Notes on an antibody Fv against a HicB family antitoxin: which side chains suit which part of the surface

The target surface in these notes is built from helices and loops. One end offers acidic side chains beside a tryptophan and an exposed phenylalanine. The middle is a helix with small and greasy residues that ends in a pair of arginines. Along the other side runs a loop rich in proline that finishes with lysine and arginine. A binder therefore meets negative charge, greasy patches and positive charge within a single footprint. The target is a HicB family antitoxin from Actinomycetes, the antitoxin half of a bacterial toxin-antitoxin pair; the sequence shown may be one domain of it.

Target sequence: MSERRQVLLRVDPAVHDALTRWANDEFRSVNAHIELVLRRALAEAGRMPKQAAPLPKRGRPRSTDD

The binder was an antibody Fv with a heavy chain (HC) and a light chain (LC). Residues are numbered sequentially along each chain, not by an antibody numbering scheme.

Starting binder, HC then LC: VH: QVQLQESGPGLVKPSETLSLTCTVSGGSVSDSKYKWGWIRQPPGKGLEWIGSILSNGYTNYNPSLKSRVTISVDTSKNQFSLKMNSMTAADTAVYYCARLAPLESNDEDVLTEYFFDYWGQGTLVTVSS VL: QSALTQPPSVSGAPGQRVAISCTGSSADIEGGVAFHWYQQLPRTAPKLLIYGDDQRPSGVPDRFSGSQSGTSASLVITGLQPEDEADYFCQSDDLLRDLKVFGTGTKVTVL

Predicted complex (target, then binder):
């Protein structure tokens, strides 16, 4: 399994703040949210590679419903 | 305990707009942890998610219905609402409101997912001339 | 139409084990997302039965269990009882389409 590649993004501060608010509304880290947005853009453009790994696998959830 | 109750007309004429309200008790629509959603079920058939809303007005809609659906929240009344335009006979269904709860994880790289932990009793909406 | 496929019906005698499958038809519902299950008794609203693949909320008997493998999920009922006769729906997320997806539903009949 290849490690996730790191990319430094330099974006307009207002765009960054908007992405952060959006991620918070969805209860996502900013990093996870940006990857999802990128995957959606690739899929819409017909450029999603067949070999892309699935979204990060959810581990066994903690028991927080007690 | 949180309870949800749908209200609105049970009969809608073709081409008219459905308007339903869900009243929440034992909890608050302003609780930013949760989303508030609408689901429908045609008689004898399966469930279809219509959309959801956070208290700050952020909405998600089923793409197949998005052009004719508006969901809103009224935090002062502890309610959220569904409007669906251009109703047809195919829209005849039981309409449910429900709370969406986050599936929590200790891994920040995992995308948060939602499940429906409390449901209203449902209201039958019939579209007929 | 994104859907999770379930068998239309399963049946068993009291005390027996039944299993209900739930299979995603899209790669985007695969591996990284959780499955949830709802029980719908006749003429009632759905009720949360299992969430996060295998978690039971308070009040759900331990004869109900869930599991997940790849793009498929399974609900198992052991010690089947007459009150378990209901429709069962799975649910998951299609994150790429930003869509909450329910399964086609399975009617459980107790013989």
């Amino acid at each position: 399994m290849s490690e996730r590649r790191q990319v430094l993004l330099r974006v307009d501060p207002a765009v960054h703040d908007a992405l952060t608010r959006w991620a918070n509304d969805e209860f996502r880290s900013v990093n996870a949210h940006i990857e999802l947005v990128l995957r959606r853009a690739l899929a819409e453009a017909g450029r999603m590679p067949k070999q892309a790994a699935p979204l990060p696998k959810r581990g066994r959830p903690r028991s927080t419903d007690d | 305990q949180v309870q949800l109750q749908e209200s609105g007309p049970g009969l809608v004429k073709p081409s008219e707009t459905l308007s339903l309200t869900c009243t929440v008790s034992g909890g608050s629509v302003s609780d930013s942890k949760y989303k508030w959603g609408w689901i429908r079920q045609p008689p004898g058939k399966g469930l279809e998610w219509i959309g959801s809303i956070l208290s700050n007005g952020y909405t998600n809609y089923n793409p197949s219905l998005k052009s004719r659906v508006t969901i809103s929240v009224d935090t002062s009344k502890n309610q959220f609402s569904l409007k669906m335009n251009s109703m047809t006979a195919a829209d005849t269904a039981v309409y449910y409101c429900a709370r969406l709860a986050p599936l929590e994880s200790n891994d920040e790289d995992v995308l948060t997912e939602y499940f429906f932990d409390y449901w209203g009793q449902g209201t039958l909406v019939t579209v007929s001339s | 139409q994104s859907a999770l496929t379930q068998p239309p019906s399963v049946s068993g005698a009291p005390g027996q084990r039944v299993a209900i499958s739930c299979t995603g038809s899209s790669a985007d519902i695969e591996g990284g997302v959780a499955f949830h299950w709802y029980q719908q008794l006749p003429r009632t609203a759905p009720k949360l039965l299992i969430y996060g693949d295998d978690q039971r909320p308070s009040g759900v008997p331990d004869r109900f269990s869930g599991s997940q493998s790849g793009t498929s999920a399974s609900l198992v009922i052991t010690g089947l009882q007459p009150e378990d006769e209901a429709d069962y729906f799975c649910q998951s997320d299609d994150l790429l389409r930003d869509l909450k997806v329910f399964g086609t539903g399975t009617k459980v009949t107790v013989l």

On the target, the acidic end comprised Trp22, Asp25 and Glu26, with Phe27 next to them. The helix carried Asn31, Ala32, Leu36, Arg39 and Arg40, and the proline-rich loop ran from Pro54 to Arg58. Structures and binding effects alike came from a prediction model; they are reasonable guesses, and nothing here was measured.

Each mutant was compared with the incumbent, the best design up to that point. The incumbent at the outset was the starting binder, for which the model gave no pose firm enough to read contacts from.

1. HC Y114D, LC L95Y and LC K100Y, when placed together in the incumbent, were predicted to leave binding to the target about where it was. Tyr114 sat in CDR-H3, and Leu95 and Lys100 in CDR-L3. The substitutions swapped an aromatic for an acid, a greasy side chain for an aromatic, and a positive charge for an aromatic. With no reliable pose before or after, the contacts could not say whether these changes were individually harmless or cancelled out. The incumbent stayed.

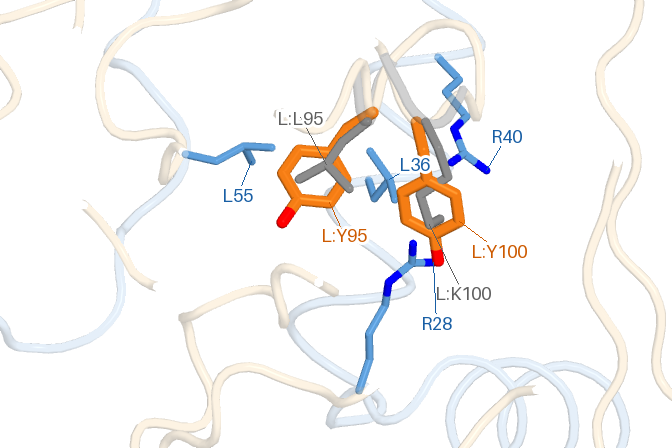
Close-up of LC L95Y and LC K100Y, old side chains in gray and new ones in orange, with the target's Arg28, Leu36, Arg40 and Leu55 in blue. Dashes in these pictures mark polar contacts in a single prediction; the discussion ignores those that don't recur across predictions.

2. The predicted binding outcome for LC G31D, with the incumbent as the point of comparison, was a loss. Gly31 sat in CDR-L1 and had no side chain; aspartate added a negative charge and some bulk. The pose was again too uncertain to show what either residue did at the interface, so the loss went unexplained. The starting binder remained the incumbent.

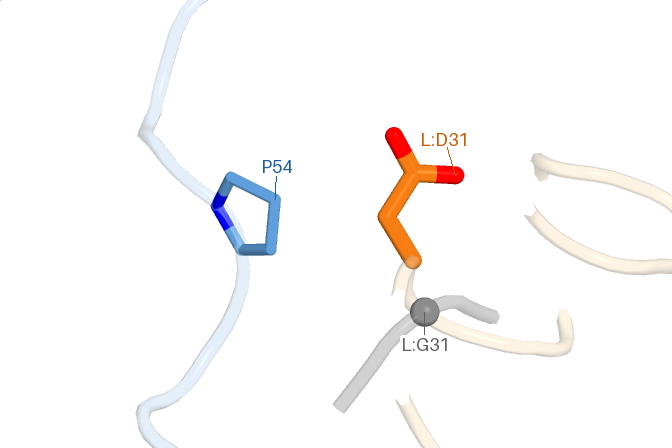
Close-up of LC G31D, with the target's Pro54 drawn.

3. The modelled interaction between the target and the LC L96E mutant suffered. This CDR-L3 substitution replaced a greasy side chain with a negatively charged one of similar length. No dependable contacts were available for either version. One might have expected an acid to do well against a target with so many arginines and lysines, but the prediction did not bear that out here. The substitution was not carried forward.

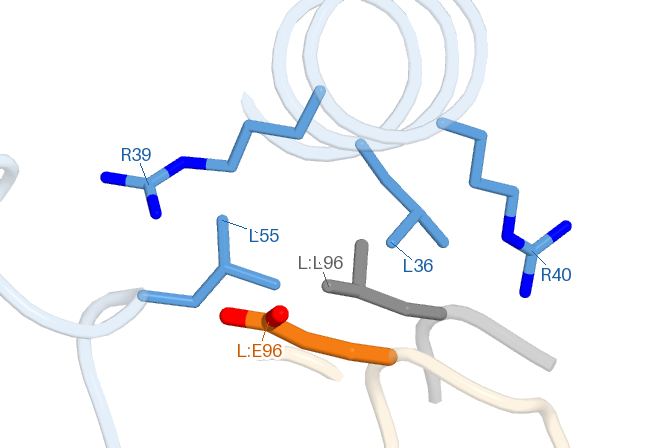
Close-up of LC L96E, with the target's Leu36, Arg39, Arg40 and Leu55 drawn.

4. For the binder carrying HC E108D, the association with the target was predicted to be roughly on par with the incumbent. Residue 108 lay in CDR-H3, and the substitution kept the negative charge while shortening the side chain. That is a mild change, which may be why little happened, though there was no trustworthy pose to check this against. The incumbent was unchanged.

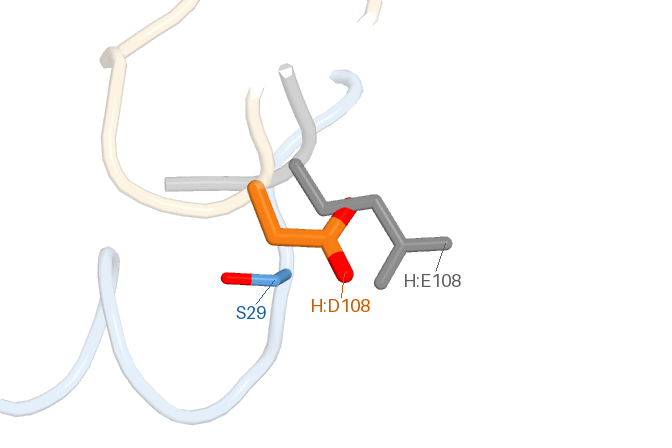
Close-up of HC E108D, with the target's Ser29 drawn.

5. HC D109M seemed, by prediction, not to matter much for binding. This was a bolder swap at the neighboring CDR-H3 position: a charged side chain gave way to a long, greasy one. The pose was still unsettled on both sides of the comparison, so the contacts gave no reason for the indifference. The starting binder was kept.

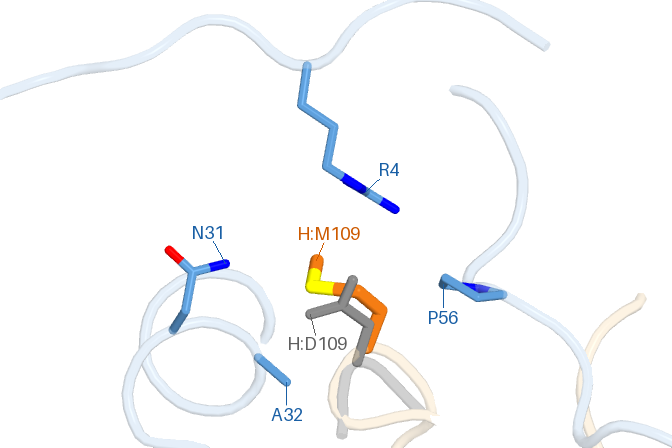
Close-up of HC D109M, with the target's Arg4, Asn31, Ala32 and Pro56 drawn.

6. It was binding to the target that was assessed for the LC A34D mutant, and it was predicted to bind more strongly than the incumbent. Position 34 was in CDR-L1. No contact could be assigned to Ala34, whereas Asp34 was modelled in a salt bridge with the target's Lys57. Alanine is small and uncharged and could not have made such a bond, so the pairing of opposite charges probably contributed to the gain. LC A34D was carried forward into the new incumbent.

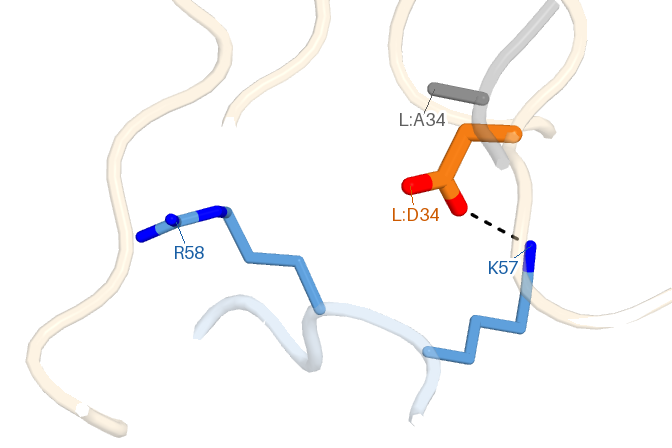
Close-up of LC A34D, with the target's Lys57 and Arg58 drawn.

7. LC L95F, when placed in the incumbent, was predicted to shift binding to the target favorably. In CDR-L3, Leu95 had rested against the target's Leu55, while its backbone hydrogen-bonded to Arg40. Phe95 kept both contacts and also reached Leu36. The larger, aromatic side chain probably covered more of this greasy patch. The new incumbent therefore carried LC A34D and LC L95F.

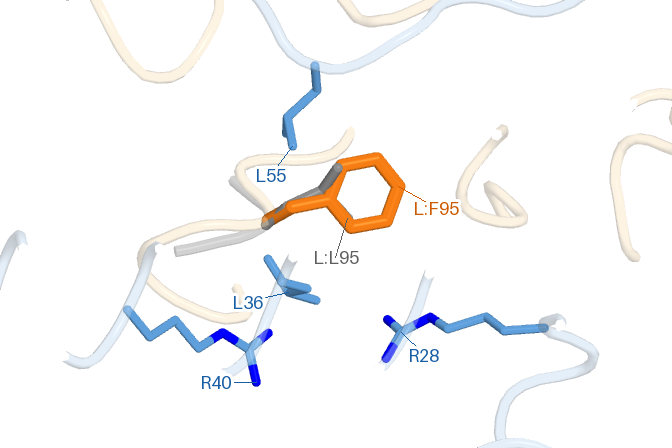
Close-up of LC L95F, with the target's Arg28, Leu36, Arg40 and Leu55 drawn.

8. The predicted binding outcome for LC G31D, now tested against the improved incumbent, was a loss. This time there were contacts to read. Gly31 had only grazed the target's Pro54, Leu55 and Lys57, while Asp31 settled against Pro54. On paper that is a firmer contact, yet the ranking fell, and the listed contacts do not explain why. The lesson is that an added contact is not automatically an added benefit. The incumbent kept its glycine.

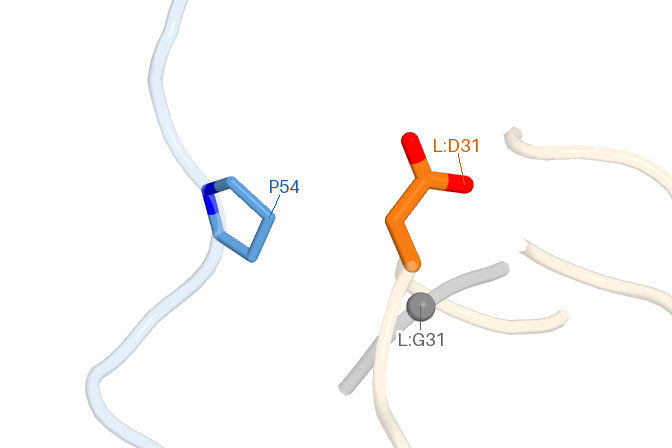
Close-up of LC G31D in the later incumbent, with the target's Pro54 drawn.

9. The modelled interaction between the target and the mutant combining HC E113T, HC Y114L and LC G31D benefited greatly. Residue 113, in CDR-H3, had no lasting contact with the target as either glutamate or threonine. Next to it, Tyr114 had brushed Asp25, Glu26 and Phe27, whereas Leu114 lay firmly against Phe27. Asp31 of the LC again rested on Pro54. Elsewhere, the side chain of HC Lys35 gained a hydrogen bond to the backbone of Asp25, and both Lys35 and HC Leu54 now lay against Phe27; LC Asp98 lost its packing against Arg40. A tighter greasy cluster around Phe27 is a plausible source of the gain. LC G31D alone had just been predicted to weaken binding in this same incumbent, so it is unlikely to deserve the credit by itself, but the two HC substitutions were never separated. All three were carried forward.

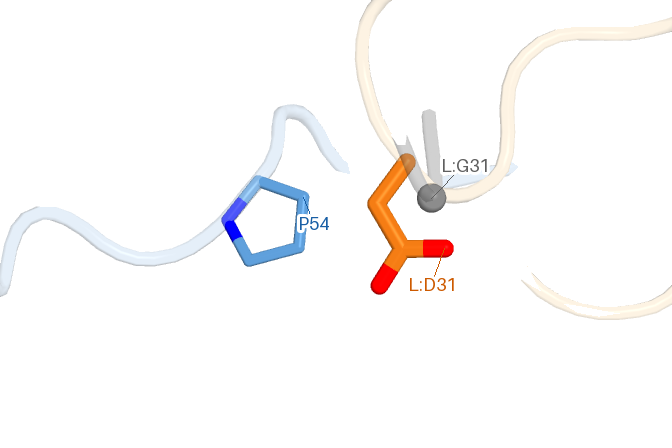
Close-up of LC G31D as part of the triple mutant, with the target's Pro54 drawn.

10. For the binder carrying LC E30D, the association with the target was predicted to be about on par with the incumbent. Glu30, in CDR-L1, had lain against the target's Leu55; the shorter Asp30 kept the charge but had no lasting contact. Losing that touch cost little in the prediction, perhaps because a charged side chain gains little from a greasy neighbor. The incumbent kept Glu30.

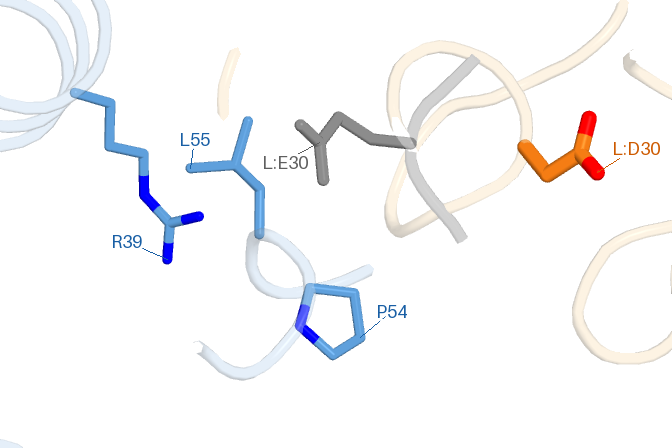
Close-up of LC E30D, with the target's Arg39, Pro54 and Leu55 drawn.

11. HC E108P seemed, by prediction, to make little difference to binding. Glu108 had held the target through its backbone, with hydrogen bonds to Ser29 and to the backbone of Ala32. Pro108 kept the first and lost the second, as might be expected from a residue whose ring limits backbone hydrogen bonding. The glutamate side chain had no listed contact of its own, which fits the mild result seen earlier with aspartate here. The incumbent was retained.

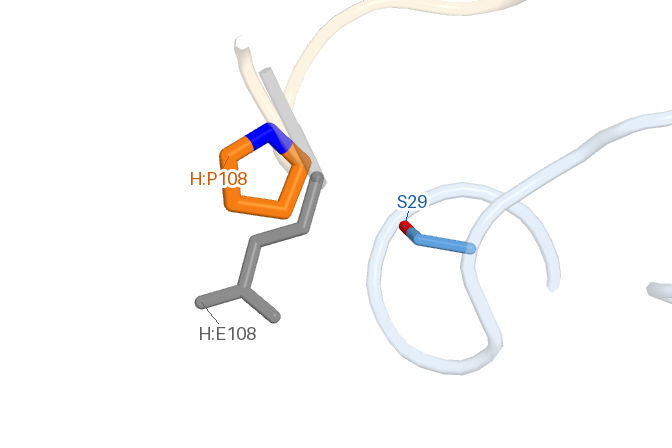
Close-up of HC E108P, with the target's Ser29 drawn.

12. It was again binding to the target that was assessed for the HC L100I mutant, which was predicted to bind about as strongly as the incumbent. Residue 100 lay at the start of CDR-H3, and neither leucine nor isoleucine had a lasting contact with the target. The two are greasy side chains of equal size that differ only in branching, so a quiet result is unsurprising. The substitution was not adopted.

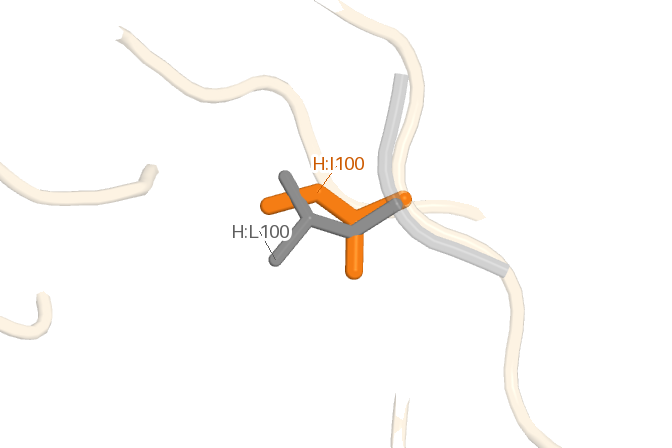
Close-up of HC L100I, where no target residue is close enough to be drawn.

13. HC L54F, HC P102I and HC T112F, when placed together in the incumbent, were predicted to shift binding to the target strongly in the unfavorable direction. All three positions surrounded the target's Phe27. Leu54, in CDR-H2, had rested against Asp25 and Phe27, and Phe54 kept only Phe27. In CDR-H3, Pro102 and its replacement Ile102 both lay against Phe27. Thr112 had touched Phe27 and hydrogen-bonded to its backbone through the side chain; Phe112 did neither and lay against Arg58 instead. Salt bridges from HC Lys35 to Glu26 and from LC Asp34 to Arg58 also disappeared. Phenylalanine cannot make the side-chain hydrogen bond that threonine made, which may be part of the loss, but the three changes came together and none can be blamed alone. The incumbent stood.

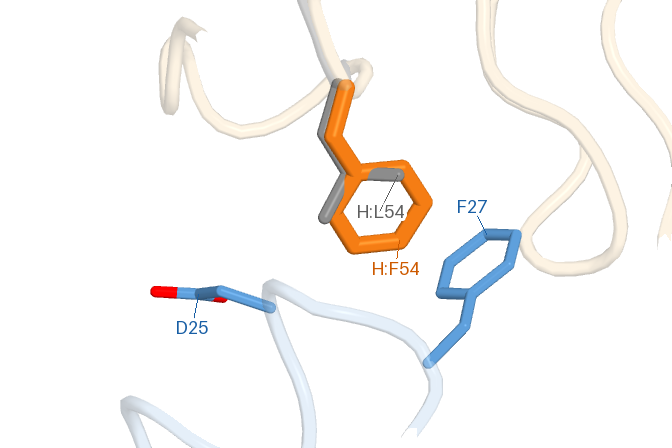
Close-up of HC L54F, with the target's Asp25 and Phe27 drawn.

14. The predicted binding outcome for HC L111I, with the incumbent as the point of comparison, was close to a wash. Leu111, in CDR-H3, had nestled among the target's Arg28, Ala32, Leu36 and Leu55. Ile111 kept Arg28 and Leu36 but gave up the other two. Meanwhile LC Asp54 formed a salt bridge with Arg58, and LC Asp98 packed against Arg40. These gains may have offset the thinner greasy contact. Leu111 was kept.

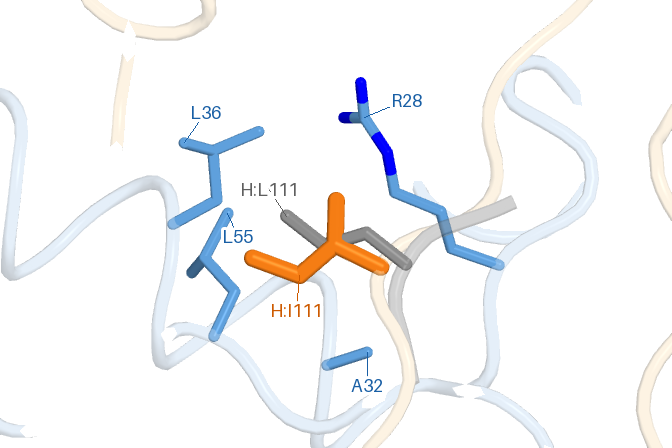
Close-up of HC L111I, with the target's Arg28, Ala32, Leu36 and Leu55 drawn.

15. The modelled interaction between the target and the mutant carrying HC E104Y, HC L111P and LC D98N was largely unaffected. In CDR-H3, Glu104 had only skimmed Arg58, whereas Tyr104 lay against Phe27; Pro111 kept just Leu55 of the four neighbors that Leu111 had. In CDR-L3, Asp98 had made a salt bridge with Arg40 while sitting close to the like-charged Glu26. Asn98, being neutral, lost the salt bridge and merely packed against Arg40. LC Asp53 also gained a salt bridge with Arg58. Gains and losses may have balanced, but the combination cannot show which mattered. None of the three was carried forward.

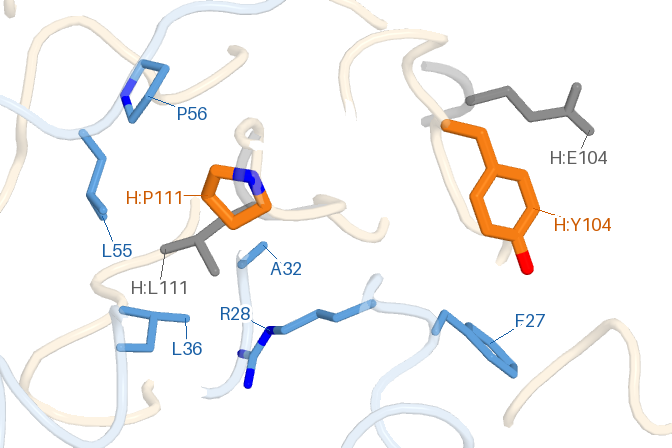
Close-up of HC L111P and HC E104Y, with the target's Phe27, Arg28, Ala32, Leu36, Leu55 and Pro56 drawn.

16. For the binder carrying LC D31A, the association with the target was predicted to be nearly on par with the incumbent. Asp31, which had entered with the triple mutant, rested against Pro54; Ala31 had no lasting contact. Removing both the charge and the contact changed little, which suggests that Asp31 was not what held the incumbent together. The aspartate nevertheless stayed in place.

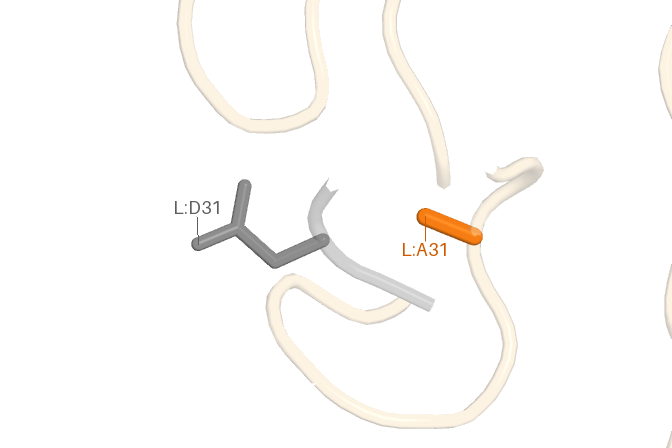
Close-up of LC D31A, with the old binder laid onto the new pose and no target residue close enough to be drawn.

17. HC S105R seemed, by prediction, to hurt binding. Ser105, in CDR-H3, had barely met the target's Arg58; Arg105 made only glancing contact with Arg58, Gly59 and Pro61. The rest of the loop shifted its contacts. Leu103 moved from Arg58 to Pro61, Asp107 came to lie against Arg58 and Phe115 against Thr64, while Asp109 lost its packing on Arg4 and Val110 its packing on Pro56. Placing a positive charge beside the positive Arg58 was probably unfavorable. The serine was kept.

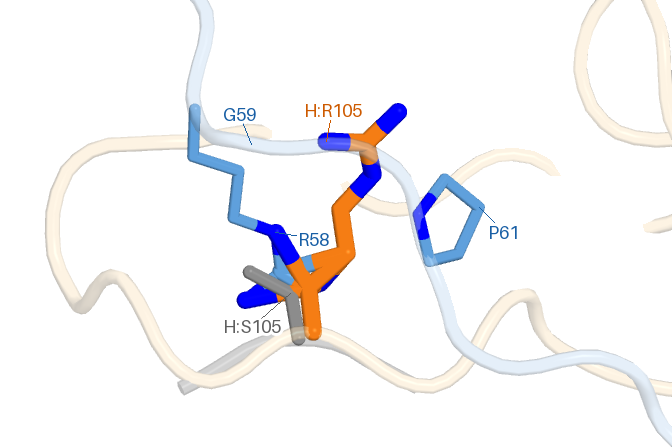
Close-up of HC S105R, with the target's Arg58, Gly59 and Pro61 drawn.

18. Binding to the target was the measure for the LC D54M mutant too, and it was predicted to bind about as strongly as the incumbent. Asp54, in CDR-L2, had only skimmed Arg58, and Met54 had no lasting contact. Opposite charges alone do not make a useful pair if the residues scarcely meet, which may be why little was lost. The incumbent was unchanged.

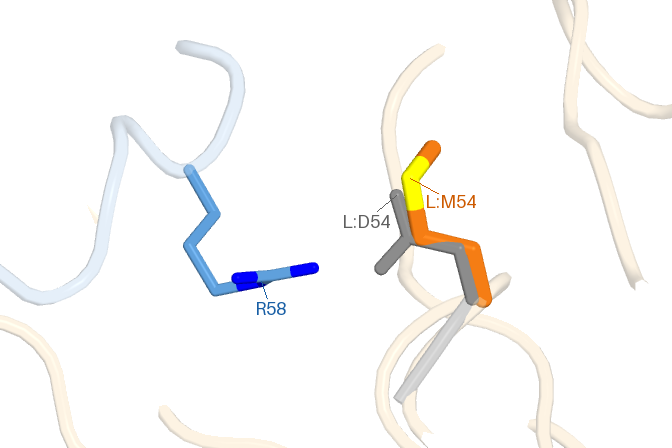
Close-up of LC D54M, with the target's Arg58 drawn.

The best design overall was thus the one reached with the triple mutant. It differed from the starting binder by HC E113T, HC Y114L, LC G31D, LC A34D and LC L95F, and was predicted to bind far better than that starting point, with a confidently modelled interface.

Final binder, HC then LC: VH: QVQLQESGPGLVKPSETLSLTCTVSGGSVSDSKYKWGWIRQPPGKGLEWIGSILSNGYTNYNPSLKSRVTISVDTSKNQFSLKMNSMTAADTAVYYCARLAPLESNDEDVLTTLFFDYWGQGTLVTVSS VL: QSALTQPPSVSGAPGQRVAISCTGSSADIEDGVDFHWYQQLPRTAPKLLIYGDDQRPSGVPDRFSGSQSGTSASLVITGLQPEDEADYFCQSDDFLRDLKVFGTGTKVTVL

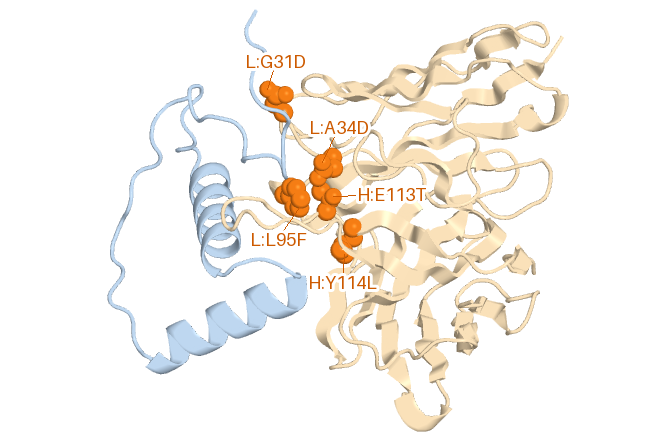
The whole final complex, with the target in pale blue, the binder in pale orange, and the side chains that differ from the start as orange spheres.

What this target wants from a binder, as far as the predictions go, follows its three regions. At the acidic end, they favored a positive charge and polar groups: HC Lys35 paired with Glu26, while HC Asn56, Tyr58 and Asn60 hydrogen-bonded to Asp25, Glu26 or Trp22. None of these four was varied, so their importance is inferred from contacts alone. Around Phe27, the modelled interface used compact side chains, namely HC Leu54, Pro102, Thr112 and Leu114. Leu114 arrived in the mutant with the large predicted gain, and changing the other three together brought a large predicted loss, but no single position was isolated.

Along the central helix, the predictions favored a greasy aromatic at LC 95, against Leu36. LC Leu96 lay against Arg39 and Arg40, and glutamate there was predicted to hurt, although that test was made before the pose was clear. At the basic loop, a negative charge at LC 34 was the best-supported choice, facing Lys57 and Arg58, and LC Asp53 also paired with Lys57. By the same logic, a positive charge at HC 105 is best avoided.

Other positions looked tolerant. HC 108 held on through its backbone and accepted aspartate or proline with little predicted change. HC 111 accepted isoleucine, and also proline in company with other changes. LC 30 and LC 54 could lose their slight contacts at little predicted cost. LC 31 is a caution: aspartate was predicted to hurt when added alone, yet came along in the best combination and could then be replaced by alanine with little effect. The broader lesson is to match charge and greasiness to each region, and not to take the number of contacts as a measure of predicted binding.